A helix-borne leucine, ringed by nonpolar side chains from the binder, is the most distinctive residue of this site on the bacterial molybdopterin synthase sulfur carrier subunit. The binder is a nanobody, numbered sequentially along its chain rather than by an antibody scheme. All structures and binding outcomes here are computed, and none comes from an assay.

Target sequence: MKTIKIRYFAMLREETGKDWEDLKTNASNLVELFDELKGLYHFSLPREALRAAVNNSFCDWQEQLVDGSEVVLVPPVAGG

Starting nanobody: QVQLQESGGGLVQAGGSLRLSCAASGSIGIILAMGWYRQAPGKLRELVAAINIGGAPLYADSVKGRFTISRDNAKNTVYLQMNSLKAEDTAVYYCNAANLKEGIIAIYWGQGTQVTVSS

Here is the predicted structure of the unmutated complex.
């Protein structure tokens, strides 16, 4: 089991009630991680509507997670 | 450590029903949420239903109206009542739980139970 840090913005910050957290998980990649978080927080947006970054680099959802990874989930910008 | 034990899977004809159970044991802490996920051959695992500590359910669109999730907090157990089963519901169903212990949330998974819906 690894510990990762997750940062939340906009709608995701509202849905989780937090700016960031440490999470213990066995998720191997971002797909598995998001799937777990959706169950926990009941996120309204699908994975396809979000962008993800690991350790300050945007990446695809198959990106592997290691202990200490910092994950950022970025929802779409609402239109004006 | 938290252990999750699933039961209730099996073979059922289309239109039939099954009830899955998942009980948490071990060093539980506070269970913030429990849920059911499924994975069919060649597909990604998907959320089916989840229920939080307050009893609020979440359902995948594909199961709304047919599946009901419920929770017995005293037993740290989650149930999935699956009615009007279809062939596309065939999958391995996994239970998970998120606990809070010592200020940290951890996610635990069961080993899965097979549900097969024959046409």
């Amino acid at each position: 089991m690894k510990t990762i840090k997750i940062r939340y913005f906009a709608m995701l910050r509202e849905e989780t009630g937090k700016d960031w957290e440490d999470l213990k998980t066995n998720a191997s990649n971002l797909v598995e991680l998001f799937d777990e978080l959706k169950g926990l927080y009941h996120f309204s947006l699908p994975r396809e509507a979000l962008r993800a970054a690991v350790n300050n680099s945007f990446c695809d959802w198959q990106e592997q997670l290691v202990d200490g990874s910092e994950v950022v989930l970025v929802p779409p910008v609402a239109g004006g | 450590q938290v252990q999750l034990q699933e039961s209730g899977g099996g073979l059922v004809q289309a239109g039939g029903s099954l009830r899955l159970s998942c009980a948490a044991s071990g060093s539980i802490g506070i269970i913030l949420a429990m849920g059911w996920y499924r994975q069919a051959p060649g597909k990604l695992r998907e959320l089916v239903a989840a229920i939080n500590i307050g009893g609020a359910p979440l359902y995948a669109d594909s199961v709304k109206g047919r599946f009901t999730i419920s929770r017995d907090n005293a037993k740290n157990t989650v149930y999935l009542q699956m009615n009007s089963l279809k062939a596309e519901d065939t999958a391995v169903y996994y239970c998970n739980a998120a606990n809070l212990k010592e200020g940290i949330i951890a996610i635990y998974w069961g080993q899965g139970t097979q549900v097969t819906v024959s046409s």

That leucine is target Leu40, met by binder Leu32, Ala33, Ala98 and Ile105. The nanobody's CDR3 runs along the target strand bearing Leu23 and Lys24, CDR2 approaches target His42, and the framework lies against the helix. Each mutant is compared with the template, the best design so far.

Q: What does Pro57Thr do in CDR2?

A: Predicted affinity is much lower. Pro57 only grazes target His42, yet the mutant has no reliable pose. So little contact cannot explain the loss; the proline ring may instead be holding the binder's backbone in shape.

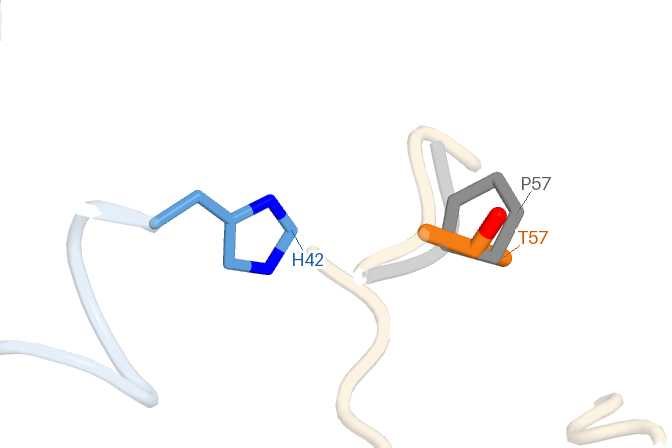
Pro57Thr overlaid on the template's pose near target His42, with the old side chain gray, the new one orange and target residues blue. In every panel, a dashed line is a polar contact in that particular model; the text follows the consensus of the predictions, so the two can differ.

Q: How does Ile104Val in CDR3 fare?

A: The modelled interaction gets weaker. Both side chains rest against target Lys24, so the contacts offer no clear reason, although valine has one carbon fewer to lay along the lysine's nonpolar stem.

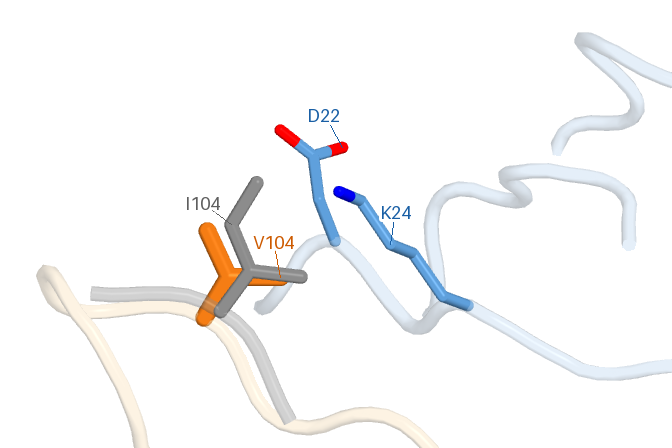
Ile104Val beside target Asp22 and Lys24.

Q: What if Pro57Thr, Lys101Arg and Ile104Val are combined?

A: The calculation strongly disfavors this mutant and cannot place it with confidence. In the template, Lys101 of CDR3 has no lasting target contact, while Pro57 skims target His42 and Ile104 meets target Lys24. Pro57Thr could account for the loss, given its effect alone.

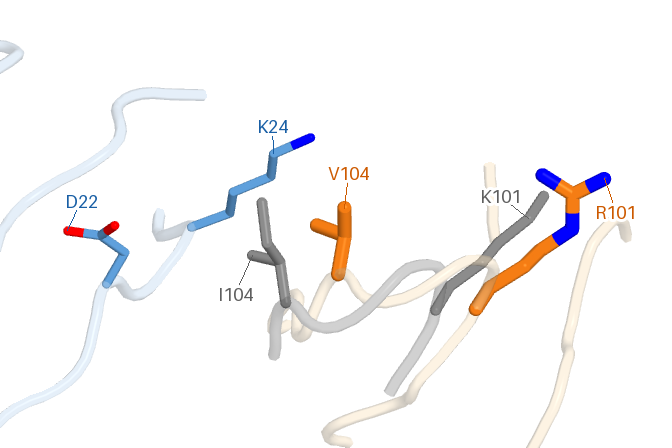
Ile104Val and Lys101Arg overlaid on the template's pose, with target Asp22 and Lys24.

Q: What comes of Ile51Leu and Leu58Gln in CDR2, together with Ile104Val?

A: Predicted affinity decreases sharply, and the pose becomes uncertain. Leu58 lies against target His42, which Ile51 only brushes. Glutamine puts a polar amide where a nonpolar group met the ring, a plausible cost that cannot be separated from the other substitutions.

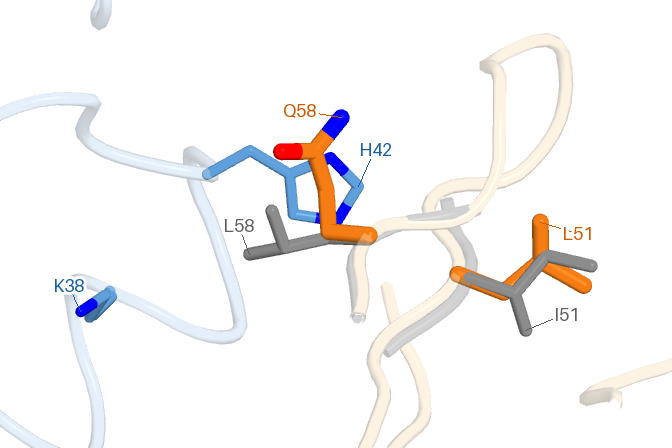
Leu58Gln and Ile51Leu overlaid on the template's pose, near target Lys38 and His42.

Q: How about Pro57Leu, Leu58His and Ala106Asp?

A: This is expected to be a far weaker binder, with no dependable pose. It changes both the proline and the leucine near target His42. Aspartate in CDR3 might seem to complement target Lys24, but it also brings charge to a spot where Ala106 packs with a methyl group. The individual effects are unknown.

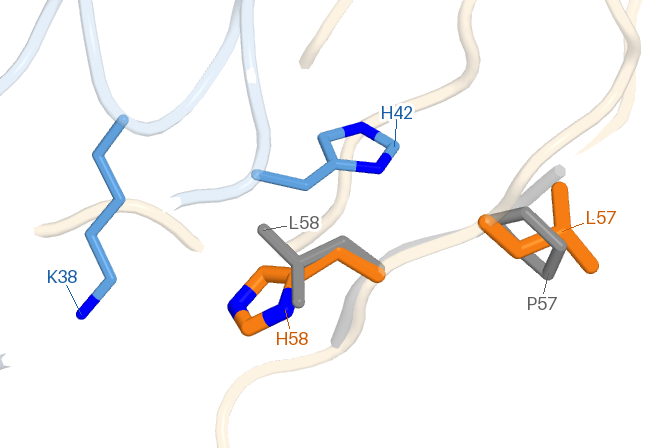
Leu58His and Pro57Leu overlaid on the template's pose, near target Lys38 and His42.

Q: What follows from Ala56Ser, Asn99Asp and Ile104Val?

A: Predicted affinity is higher, and this mutant becomes the template. Ser56 in CDR2 skims target His42 as alanine did, Asp99 in CDR3 makes no persistent target contact, nor did asparagine, and Val104 stays on target Lys24. The contacts do not explain the gain. Since Ile104Val alone was disfavored, the benefit probably involves one or both of its companions.

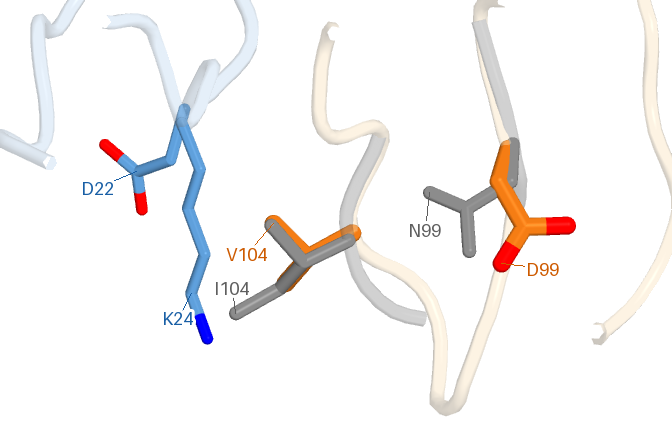
Ile104Val and Asn99Asp, with target Asp22 and Lys24.

Q: On this template, what do Leu32Glu, Pro57Thr and Ala106Ser do?

A: The modelled interaction gets much weaker, and no trustworthy pose emerges. Leu32 in CDR1 sits against target Leu40, an unsuitable partner for a carboxylate. The mutant also makes the contact with target Lys24 at position 106 more polar and includes the already disfavored Pro57Thr, so several causes are possible.

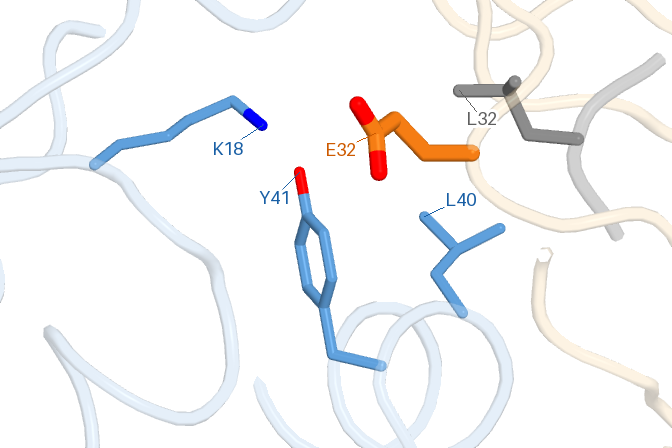
Leu32Glu with target Lys18, Leu40 and Tyr41.

Q: What is the effect of Ala50Leu, Ile51Phe and Ile107Pro?

A: The trio is heavily disfavored by the calculation, with the pose left in doubt. Ile107 in CDR3 packs against target Leu23 and Glu36 and hydrogen-bonds, backbone to backbone, with target Lys24. Proline lacks an amide hydrogen and may disrupt that pairing. Added bulk could also crowd CDR2, where Ala50 meets target Gly39 and Ile51 grazes target His42.

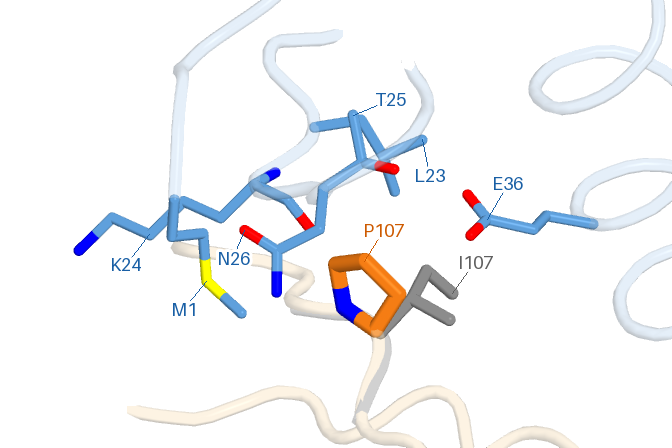
Ile107Pro overlaid on the template's pose, among target Met1, Leu23, Lys24, Thr25, Asn26 and Glu36.

Q: What does Leu32Glu do by itself?

A: Predicted affinity decreases greatly. This substitution alone is enough to leave the nanobody without a credible pose. The likely reason is that leucine gives target Leu40 a hydrophobic partner, whereas glutamate would have to shed water there with little in return.

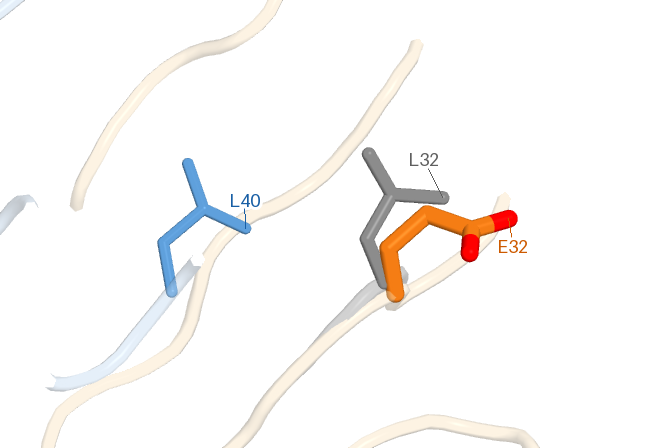
Leu32Glu overlaid on the template's pose, beside target Leu40.

Q: And Leu32Tyr with Leu58Thr and Glu102Gly?

A: A much weaker binder is expected, and its placement is uncertain. Tyrosine may be too large or too polar for the spot against target Leu40. Threonine shortens a side chain that, in this template, reaches both target Lys38 and His42. Glu102 has no stable target contact, though glycine could loosen CDR3. None of these effects is isolated.

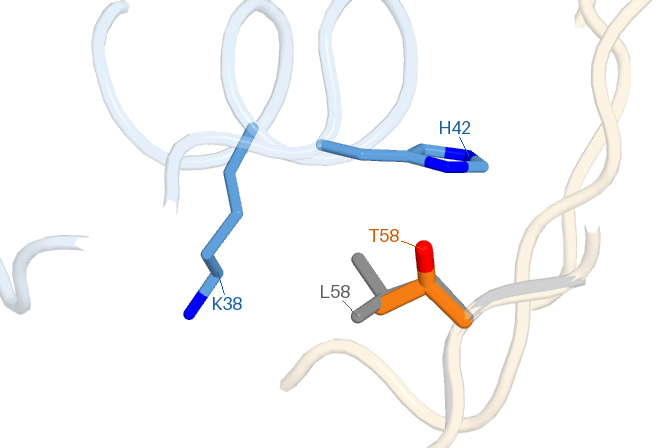
Leu58Thr overlaid on the template's pose, near target Lys38 and His42.

Q: How does the nanobody respond to Ala50Gln, Ala98Tyr and Ile107Met?

A: Predicted affinity is far lower, without a convincing pose. Ala50 and Ala98 fit against target Gly39 and Leu40 respectively, so larger side chains may push the helix away. Methionine keeps position 107 nonpolar but offers target Leu23 and Glu36 a different shape. Any of these could contribute.

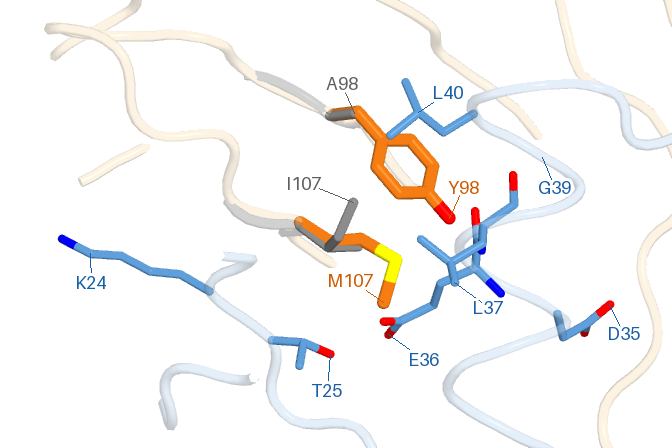
Ile107Met and Ala98Tyr overlaid on the template's pose, with target Lys24, Thr25, Asp35, Glu36, Leu37, Gly39 and Leu40.

Q: What happens with Ser56Thr, Leu58Val and Ala98Thr?

A: The modelled interaction gets far weaker, and the pose is unreliable. Each new side chain branches close to the backbone. Valine may fall short of target Lys38 and His42, and Thr98 adds bulk and a hydroxyl beside target Leu40. Ser56 has only a glancing contact with that histidine, but its replacement cannot be ruled out as a cause.

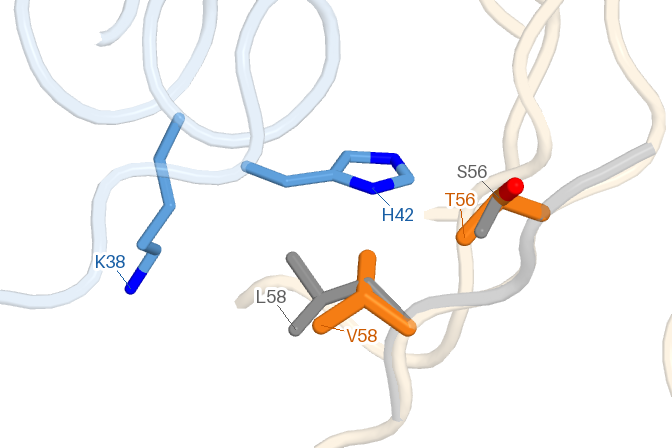
Leu58Val and Ser56Thr overlaid on the template's pose, near target Lys38 and His42.

Q: What does Asn52Gln do in CDR2?

A: The calculation disfavors it by a wide margin and finds no secure pose. Asn52 lies against target His42. Glutamine keeps the amide but carries it one carbon farther out, which suggests that length matters here.

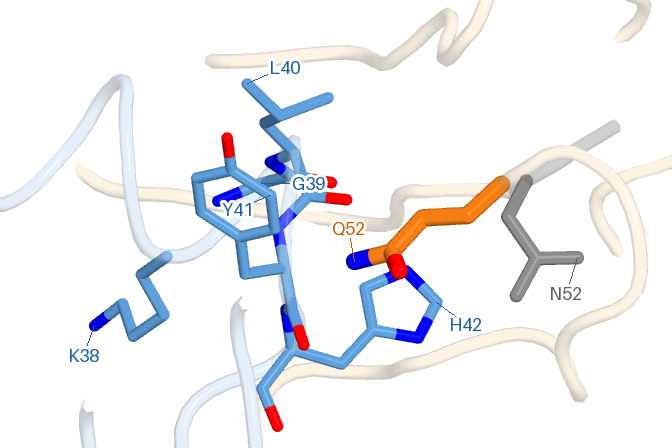
Asn52Gln overlaid on the template's pose, with target Lys38, Gly39, Leu40, Tyr41 and His42.

Q: What about Glu102Asp in CDR3?

A: Predicted affinity increases, and the substitution joins the template. Neither acid holds a contact with the target, so the interface gives no direct explanation. The shorter side chain may help the loop settle while keeping its charge.

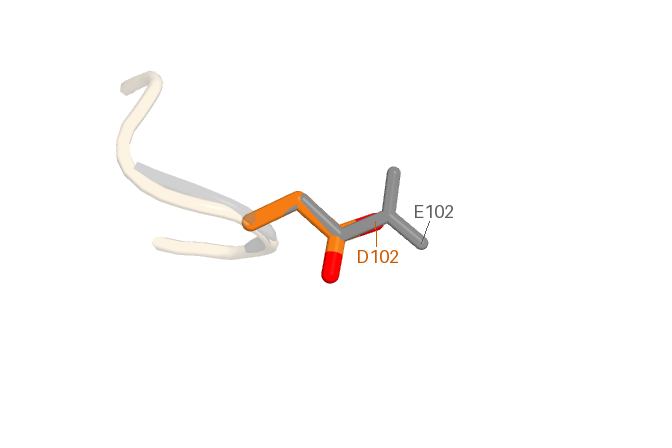
Glu102Asp, with no target residue close enough to be drawn.

Q: How does Pro57Thr behave on the template carrying Asp102?

A: Predicted affinity is much lower. A pose is obtained this time, with threonine brushing target His42 as proline does, but binder Leu47 in the framework loses its packing on target Gly39. That more distant change fits the idea that the proline helps position this face of the nanobody.

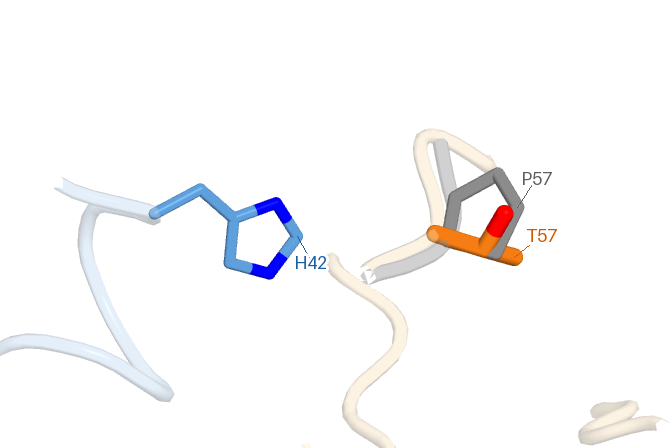
Pro57Thr beside target His42.

Q: What do Leu32Glu, Pro57Thr and Ala106Ser do on this template?

A: The mutant is expected to be a far weaker binder, and its pose is unresolved. It gives up the nonpolar contact with target Leu40 at position 32 and the proline near target His42, each costly to replace alone. Little can be learned about serine next to target Lys24.

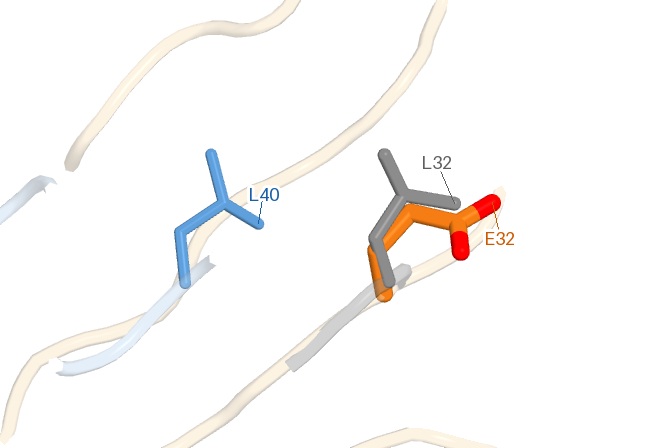
Leu32Glu beside target Leu40.

Q: What results from Pro57Thr, Lys101Arg and Ala106Ser?

A: Predicted affinity decreases steeply. Ser106 only grazes target Lys24, where alanine packed against it. Thr57 still skims target His42, and Arg101, like the lysine, has no regular partner on the target. The thinner contact at position 106 may add to the loss, but Pro57Thr could be sufficient.

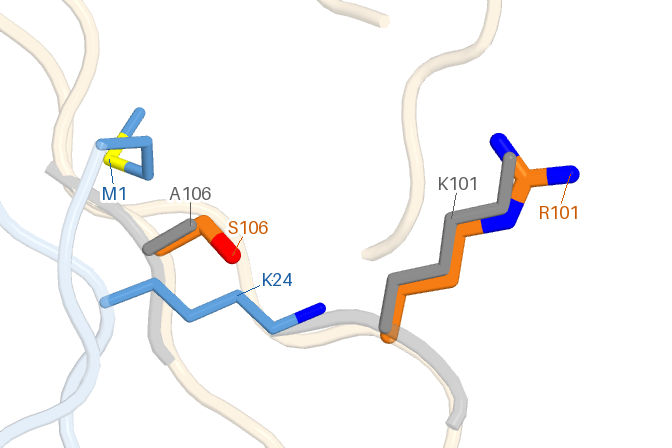
Ala106Ser and Lys101Arg, with target Met1 and Lys24.

Q: What does Lys101Arg do alone?

A: Predicted affinity is essentially unchanged, and the template keeps its lysine. Both side chains are long and positive, and neither engages the target steadily. The losses in mutants containing Arg101 therefore probably arise from their other substitutions.

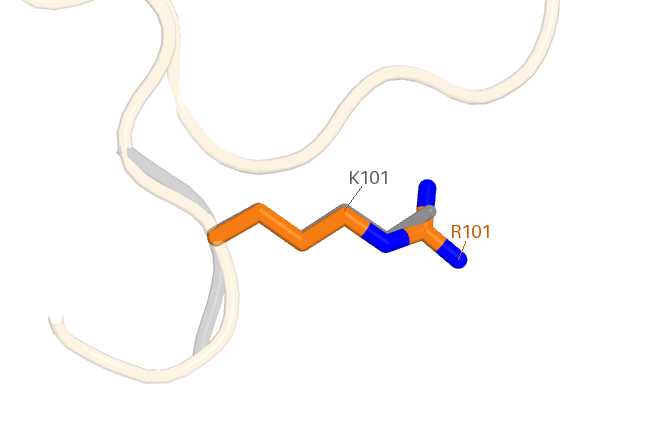
Lys101Arg, with no target residue near enough to be drawn.

The best design overall carries Ala56Ser, Asn99Asp, Glu102Asp and Ile104Val. Its predicted affinity is much higher than that of the starting nanobody, although its modelled interface is only moderately certain. Binder Leu58 now reaches target Lys38, and an initial salt bridge between binder Arg45 and target Asp35 is no longer seen.

Final nanobody: QVQLQESGGGLVQAGGSLRLSCAASGSIGIILAMGWYRQAPGKLRELVAAINIGGSPLYADSVKGRFTISRDNAKNTVYLQMNSLKAEDTAVYYCNAADLKDGVIAIYWGQGTQVTVSS

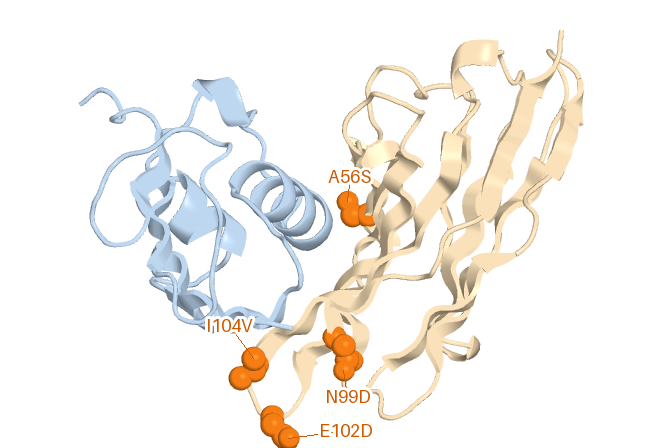
The whole final complex, with the target pale blue, the binder pale orange and the side chains that differ from the start as orange spheres.

Against this target, the predictions favor nonpolar cover for target Leu40, supplied by binder Leu32, Ala33, Ala98 and Ile105. Binder Ile105 and Ile107 pack against target Leu23 and pair their backbones with target Lys24, whose side chain is met by the binder's small, nonpolar Val104 and Ala106. In the framework, Tyr37 hydrogen-bonds to the backbone of target Asp35, Trp109 to target Glu36, and Leu47 rests on target Lys38 and Gly39. Near target His42, the calculations prefer the short amide of binder Asn52, with Pro57 and Leu58 retained. The gains come with modest changes at the edge of the interface or away from it, most clearly aspartate at binder position 102.

The clearest substitutions to avoid, each strongly disfavored alone, are Leu32Glu, Asn52Gln and Pro57Thr. Enlarging binder Ala50 or Ala98, making Ala106 polar, and replacing Leu58 or Ile107 also look unfavorable in the predictions, though that evidence comes only from combined substitutions.